# Fitting a nanobody to a plasmid stabilization protein

How can a binder grip a surface where greasy side chains sit among charged ones? Covering nonpolar groups releases water, but burying a polar group without a partner is costly. That is the problem on this plasmid stabilization system protein from Eubacterium, where helices and strands present methionine, leucine and valine beside lysine, arginine and glutamate.

Target sequence, possibly a single domain: MKSYEVIVTDAARKDIERIWRYITTELFEPDAAKTFKKRLMSEILKLGQMPARHSIYRKEPWAARGIRFFKTGHFLTFFIILESEQQVYVLRTVYEKRNLEDIWN

Starting nanobody: QVQLVESGGGSVQAGGSLRLSCAASGRDLDNYVIAWFRQAPGKERENVAVIAWFDGSTYYAESVKGRFTISRDNAKNTVYLQMNSLKPEDTAVYYCAAYDFFRGVGPRASSVDYWGQGTQVTVSS

Predicted structure:
Amino acid sequence: MKSYEVIVTDAARKDIERIWRYITTELFEPDAAKTFKKRLMSEILKLGQMPARHSIYRKEPWAARGIRFFKTGHFLTFFIILESEQQVYVLRTVYEKRNLEDIWN
Amino acid sequence: QVQLVESGGGSVQAGGSLRLSCAASGRDLDNYVIAWFRQAPGKERENVAVIAWFDGSTYYAESVKGRFTISRDNAKNTVYLQMNSLKPEDTAVYYCAAYDFFRGVGPRASSVDYWGQGTQVTVSS
Repeated sequence: MKSYEVIVTDAARKDIERIWRYITTELFEPDAAKTFKKRLMSEILKLGQMPARHSIYRKEPWAARGIRFFKTGHFLTFFIILESEQQVYVLRTVYEKRNLEDIWN
Repeated sequence: QVQLVESGGGSVQAGGSLRLSCAASGRDLDNYVIAWFRQAPGKERENVAVIAWFDGSTYYAESVKGRFTISRDNAKNTVYLQMNSLKPEDTAVYYCAAYDFFRGVGPRASSVDYWGQGTQVTVSS
């Protein structure tokens, strides 16, 4: 069974911090923020095993780049697999209804 | 910054048991994955067991699966390695290790961010 190193990019880390801050300070839901963060970190860590089980995002240019995703609550996490290095890079975590063209320019 | 202090090492006869402890201190421990590594003389450090601090999920190397159990006590900020049915090939220095989730997590020793000092385990036949 191949095991992958899971790397969270600086952009994804900032995304996760922004979401956590939003839930705690704008929605006043610190317990929900903590639960979300734990669940998201667990799902990201699981990418160390069989990361290709998650679908490629169908819209271009993301599909041509092999960008995959999974959903945690109302947020999408985007990642790529570098097979030759056995690495997974977590690229972004964003609200599911956000205009994705605004975050990939 | 995370500090890790191991304890519980010693000598035991084959078939016996030992329990190792790793006391962790530092900020944001919830962002960390804790592991036990071991290093036998003349060999590379190898991962033995892993526990994610944030959700308690675990992983075990095949050589110890069914014999070793990793666990945590969040009130004491301590991770344990219960080692049962010990064999002479389990003889090694055992190290507690920590991965910062946001700097990368993987099975290799080169991915570890913080190491403890190590504790010797000797299993005589």

Numbering is sequential along each chain, with no antibody scheme applied. All structures and binding effects here come from computation, not measurement. Each variant is built on and compared with the incumbent, the best design so far.

## F to L at position 54

The binder's F54, in CDR2, rests on helical M41 and S42 of the target. Can leucine do the same job?

Prediction: The change is deleterious. No reliable pose emerges, so new contacts are unknown. Leucine is hydrophobic but lacks the flat ring that may suit this helix.

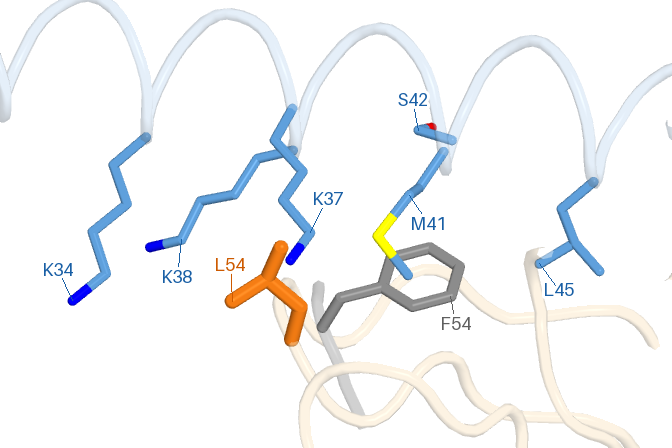
F to L at position 54 near target K38, M41, S42 and L45, with the old side chain gray, the new one orange and target residues blue. Throughout, dashed lines are the polar contacts of just the one model drawn; the discussion ignores those that don't recur across predictions.

## F to S at position 54

What if small, polar serine replaces the ring lying on target M41 and S42?

Prediction: The calculation strongly disfavors it and finds no dependable pose. Serine probably leaves the methionine uncovered.

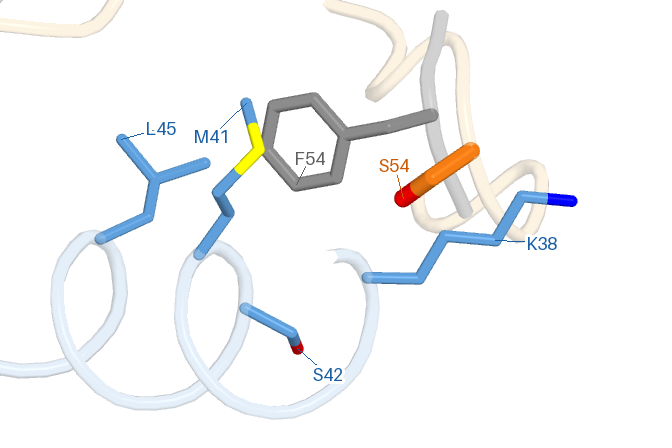
F to S at position 54, overlaid on the earlier pose, near target M41 and S42.

## V to A at position 105

In CDR3, V105 forms a backbone-to-backbone hydrogen bond with the target's strand residue V6 and leans on L45. Is alanine enough?

Prediction: Binding is expected to diminish sharply, and the pose is uncertain. Alanine has the same backbone groups, so the likely cost is lost nonpolar bulk against L45.

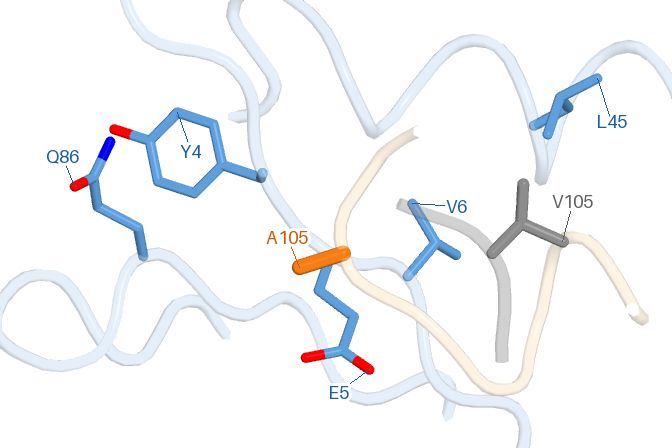
V to A at position 105, overlaid on the earlier pose, near target V6 and L45.

## F to Y at position 54

Tyrosine adds a hydroxyl to the ring that meets target M41 and S42. How does it fare?

Prediction: This variant is strongly deleterious, with no trustworthy placement. A hydroxyl at the ring's tip may lack a partner, so aromatic character alone seems insufficient.

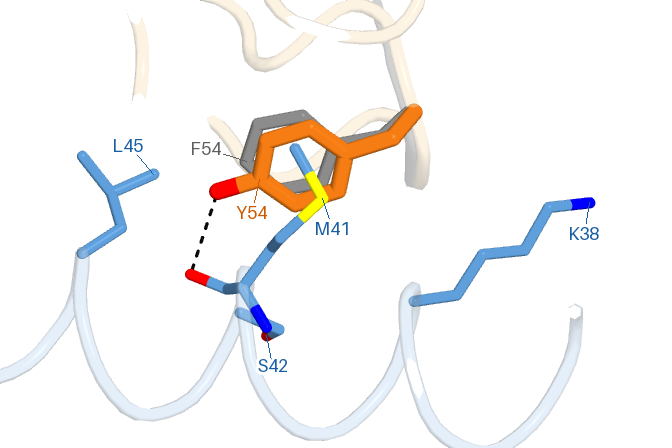
F to Y at position 54 beside target K38, M41, S42 and L45.

## F to E at position 101

F101 of CDR3 nestles against target V8, M41 and I44. What does glutamate do here?

Prediction: Modelled binding falls steeply, and no convincing pose is found. A carboxylate among these nonpolar groups would probably shed water without compensation.

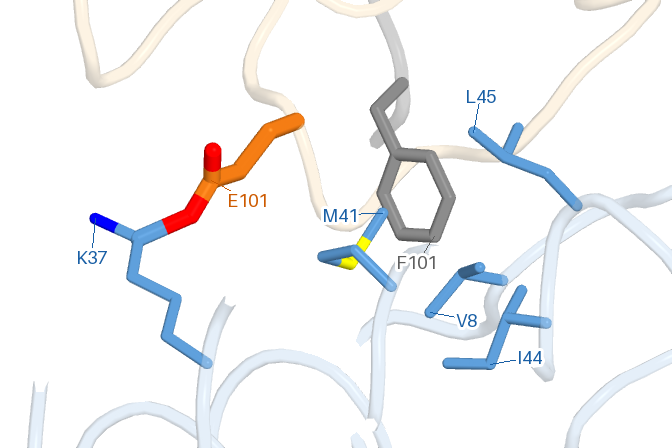
F to E at position 101 beside target V8, M41 and I44.

## S to H at position 111

S111, also in CDR3, only grazes target E5. What follows from installing histidine?

Prediction: The variant is heavily disfavored and cannot be placed reliably. So light a contact does not explain the loss, though the ring may crowd the loop.

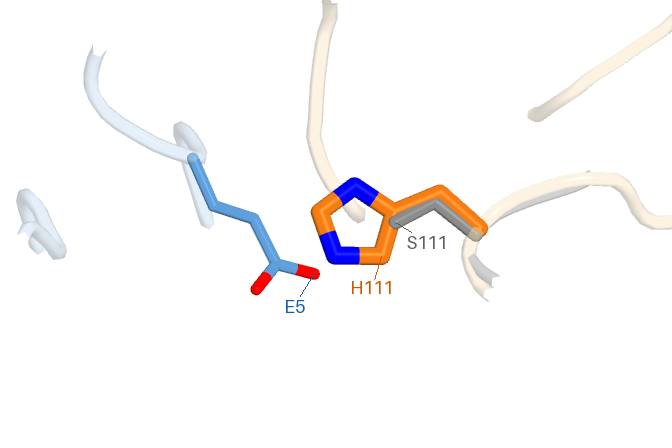
S to H at position 111, overlaid on the earlier pose, near target E5.

## D to Y at position 55

D55 in CDR2 hydrogen-bonds to target S42. Can tyrosine stand in?

Prediction: The change is predicted to diminish binding greatly, leaving the pose unresolved. The short carboxylate may be well placed for S42, and it complements the charge of nearby target K38 and R39.

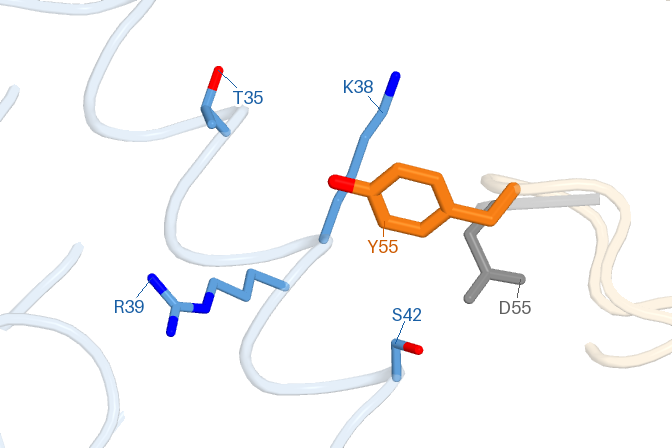
D to Y at position 55, overlaid on the earlier pose, near target K38, R39 and S42.

## I to M at position 34

I34 in CDR1 has no lasting contact with the target. Does methionine make a difference?

Prediction: It is beneficial, and this variant becomes the incumbent. M34 makes no steady contact either, so the interface offers no explanation. Altered packing within the nanobody is one possibility.

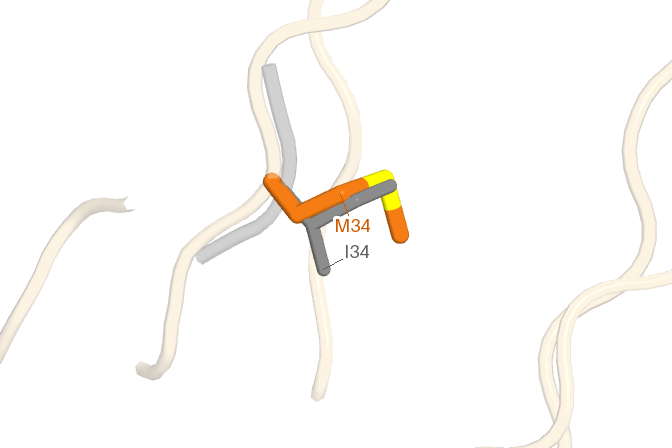
I to M at position 34, with no target residue close enough to draw.

## F to W at position 54

The incumbent still sets F54 against target M41 and S42. What happens with the larger tryptophan?

Prediction: The change is predicted to boost binding and joins M34 in the incumbent. W54 lies across target K38, M41 and L45 and hydrogen-bonds to S42. Its broad ring probably covers more of the helix, while its NH offers a donor placed differently from tyrosine's hydroxyl.

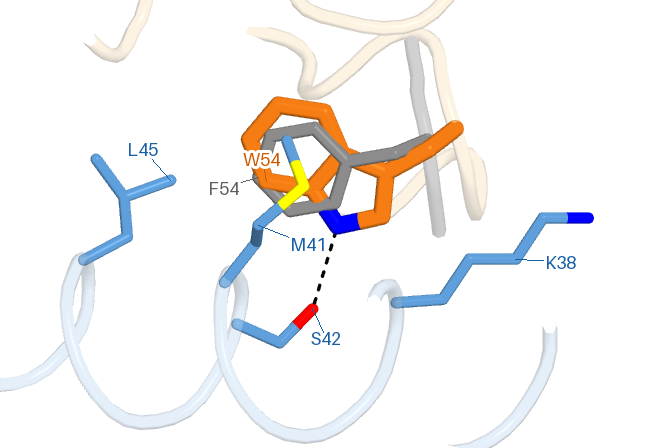
F to W at position 54 beside target K38, M41, S42 and L45.

## D to S at position 113

D113 of CDR3 makes no persistent target contact. Does removing its charge matter?

Prediction: The effect is about neutral, and the incumbent stays. S113 likewise finds no steady partner. The binder's R108 gains a hydrogen bond to the backbone of target E85, without evident benefit.

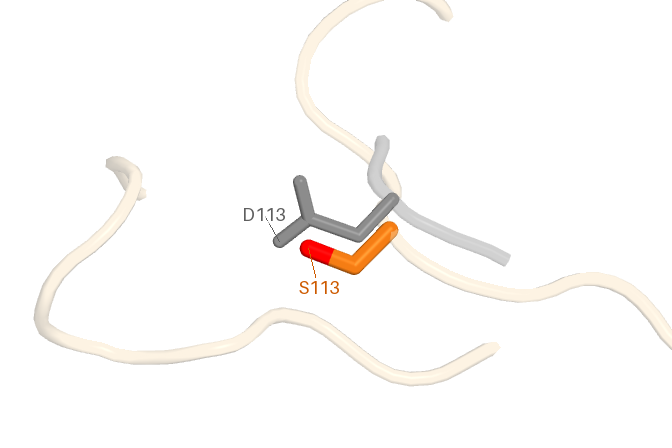
D to S at position 113, with no target residue close enough to draw.

## V to Y at position 105

V105 pairs with the backbone of target V6 and touches L45. How does tyrosine compare?

Prediction: The calculation strongly disfavors it. Y105 keeps both interactions and adds packing on V6. The binder's F101 now reaches L45, while F102 leaves target V8 and meets I16 and M41. The hydroxyl may be hard to accommodate, displacing these neighboring rings.

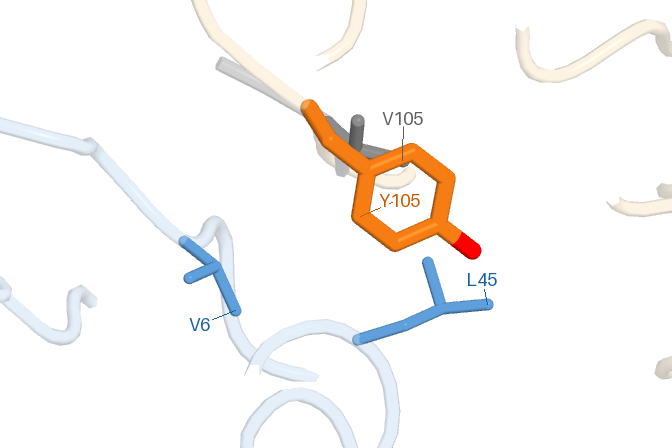
Position 105 changed from V to Y, beside target V6 and L45.

## F to P at position 102

F102 in CDR3 lies against target V8, R13 and K37. What does proline do to this arrangement?

Prediction: It is severely deleterious. P102 retains only R13, and the pose shifts, with the binder's W54 losing L45 and F101 losing V8. Proline probably lacks the necessary reach and may also distort the loop.

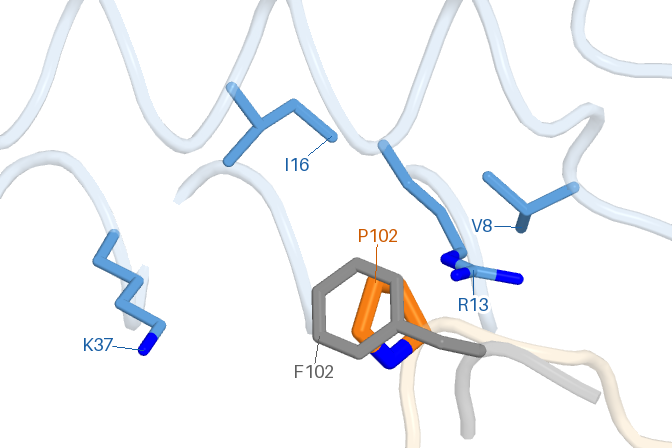
F to P at position 102 beside target V8, R13 and K37.

## Y to Q at position 99

Y99 of CDR3 has no stable target contact. What is the effect of glutamine?

Prediction: The calculation favors it, so Q99 is carried forward with M34 and W54. Q99 has no steady contact itself. The binder's R108, however, trades its salt bridge with target E5 for packing and a backbone hydrogen bond to that residue, and also bonds to the backbone of E85. The loop may settle differently, though the E85 bond brought no clear gain when it appeared with S113.

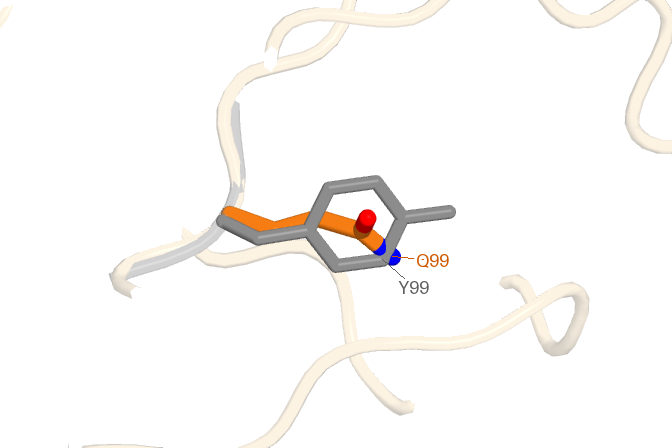
Y to Q at position 99, with no target residue close enough to draw.

## S to D at position 111

In the incumbent, S111 now hydrogen-bonds to target E5. How is aspartate received?

Prediction: Computed binding diminishes. D111 presses against E5, bringing negative charges together, and repulsion is the likely cause. The binder's R108 reverts to its salt bridge, giving up its newer contacts with E5 and E85.

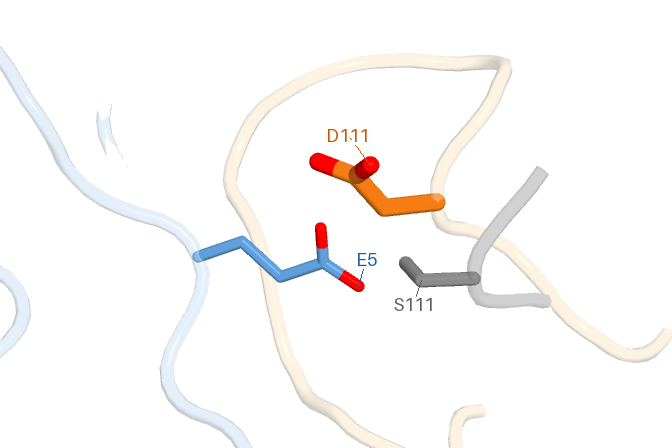
S to D at position 111 beside target E5.

## F to L at position 102

F102 spans target V8, R13 and K37. Can leucine cover the same ground?

Prediction: The change is highly deleterious. L102 touches only R13, and the binder's N31 loses its packing on target M41. As with proline, the side chain seems too small to bridge the strand and helices.

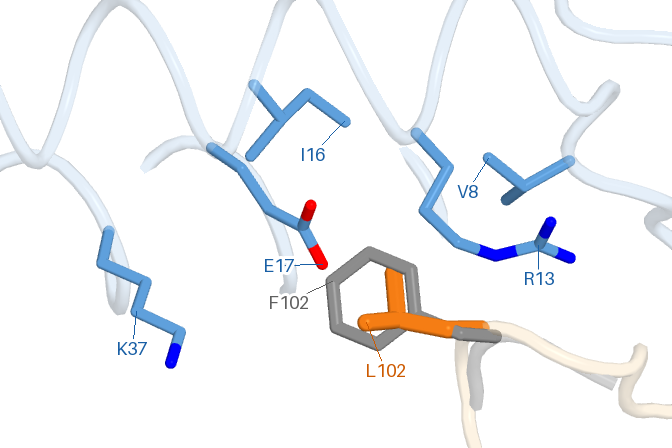
F to L at position 102 beside target V8, R13 and K37.

## V to F at position 105

V105 still bonds to the backbone of target V6 and rests on L45. What does phenylalanine bring?

Prediction: The result is roughly neutral, so valine stays. F105 keeps the backbone bond and packs against V6, I44 and L45, while the binder's Y59 loses target Q49. A ring apparently fits, which points to the hydroxyl as tyrosine's liability.

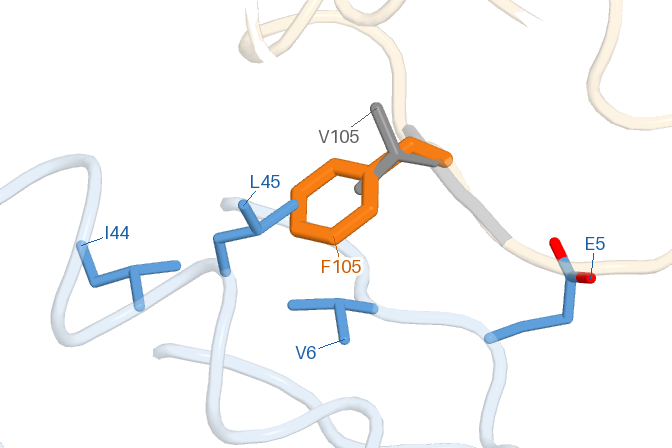
V to F at position 105 beside target V6, I44 and L45.

## F to Y at position 101

F101 sits among target V8, M41 and I44. What does an added hydroxyl do?

Prediction: Binding is predicted to diminish greatly. Y101 keeps that packing and hydrogen-bonds to the backbone of M41, but the binder's N31 loses M41 and F102 loses K37. The new bond may not repay the cost of burying a polar group and nudging its neighbors.

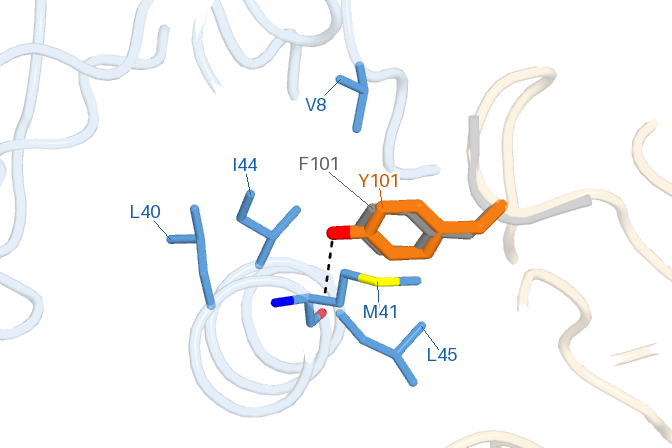
F to Y at position 101 beside target V8, M41 and I44.

## W to K at position 54

W54 covers target K38, M41 and L45 and bonds to S42. Can lysine's long chain substitute?

Prediction: Lysine is strongly disfavored. K54 holds no steady contact, and the binder loses the links from D55 to S42, N31 to M41 and F102 to K37. Its V50 moves onto L45 and W53 onto K38 and M41, without rescuing the outcome. Losing the ring and adding positive charge near K38 probably both hurt.

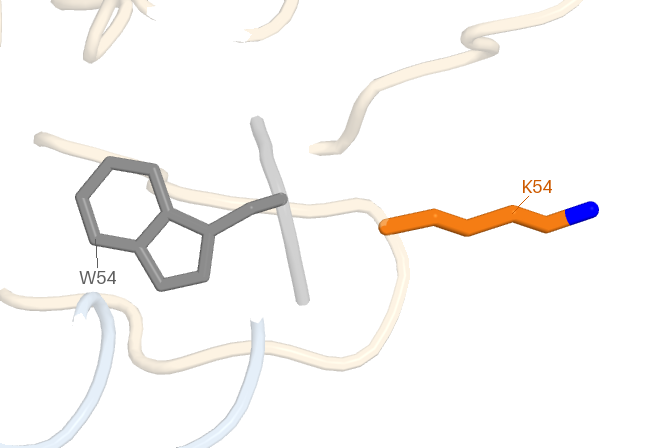
W to K at position 54, with the old binder overlaid on the new pose and no target residue close enough to draw.

## N to H at position 31

N31 in CDR1 hydrogen-bonds to target K37 and touches M41. How does histidine perform?

Prediction: The change is approximately neutral, and N31 is retained. H31 loses the K37 bond and merely brushes M41, suggesting that these contacts contribute little.

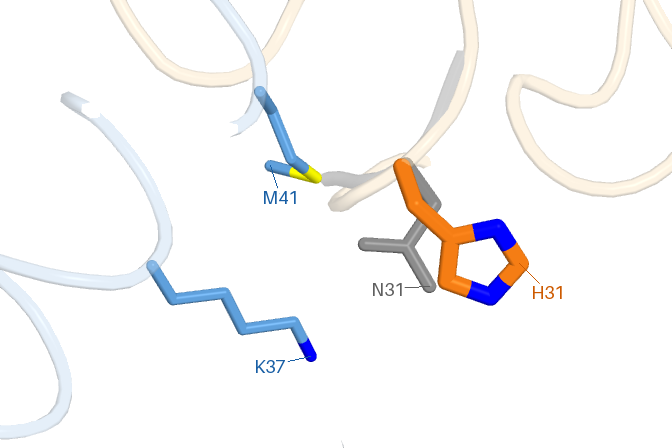
N to H at position 31 beside target K37 and M41.

## What this target wants

The best design combines I to M at position 34, F to W at position 54 and Y to Q at position 99. The calculation favors it greatly over the start and models its interface with confidence.

Final nanobody: QVQLVESGGGSVQAGGSLRLSCAASGRDLDNYVMAWFRQAPGKERENVAVIAWWDGSTYYAESVKGRFTISRDNAKNTVYLQMNSLKPEDTAVYYCAAQDFFRGVGPRASSVDYWGQGTQVTVSS

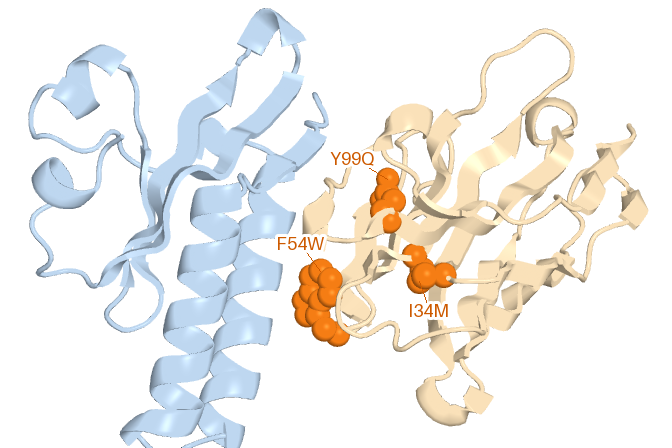
The whole final complex, with the target pale blue, the binder pale orange and side chains that differ from the start as orange spheres.

The predictions favor a largely hydrophobic core. The binder's W54 covers the target helix from K38 to L45, F101 meets V8, M41 and I44, and F102 spans V8, R13 and K37. Position 105 pairs with the backbone of V6 and needs nonpolar bulk against L45, from valine or phenylalanine.

At the rim, they favor aspartate at 55 for target S42 and serine at 111 for E5, which the binder's R108 also engages. Positions 31 and 113 tolerate the changes tried. Methionine at 34 and glutamine at 99 appear to help indirectly.

They disfavor tyrosine at 54, 55, 101 and 105, smaller side chains at 54, 102 and 105, charge at 54 or 101, and histidine or aspartate at 111. On this surface, an extra contact or hydrogen bond does not by itself mean better predicted binding.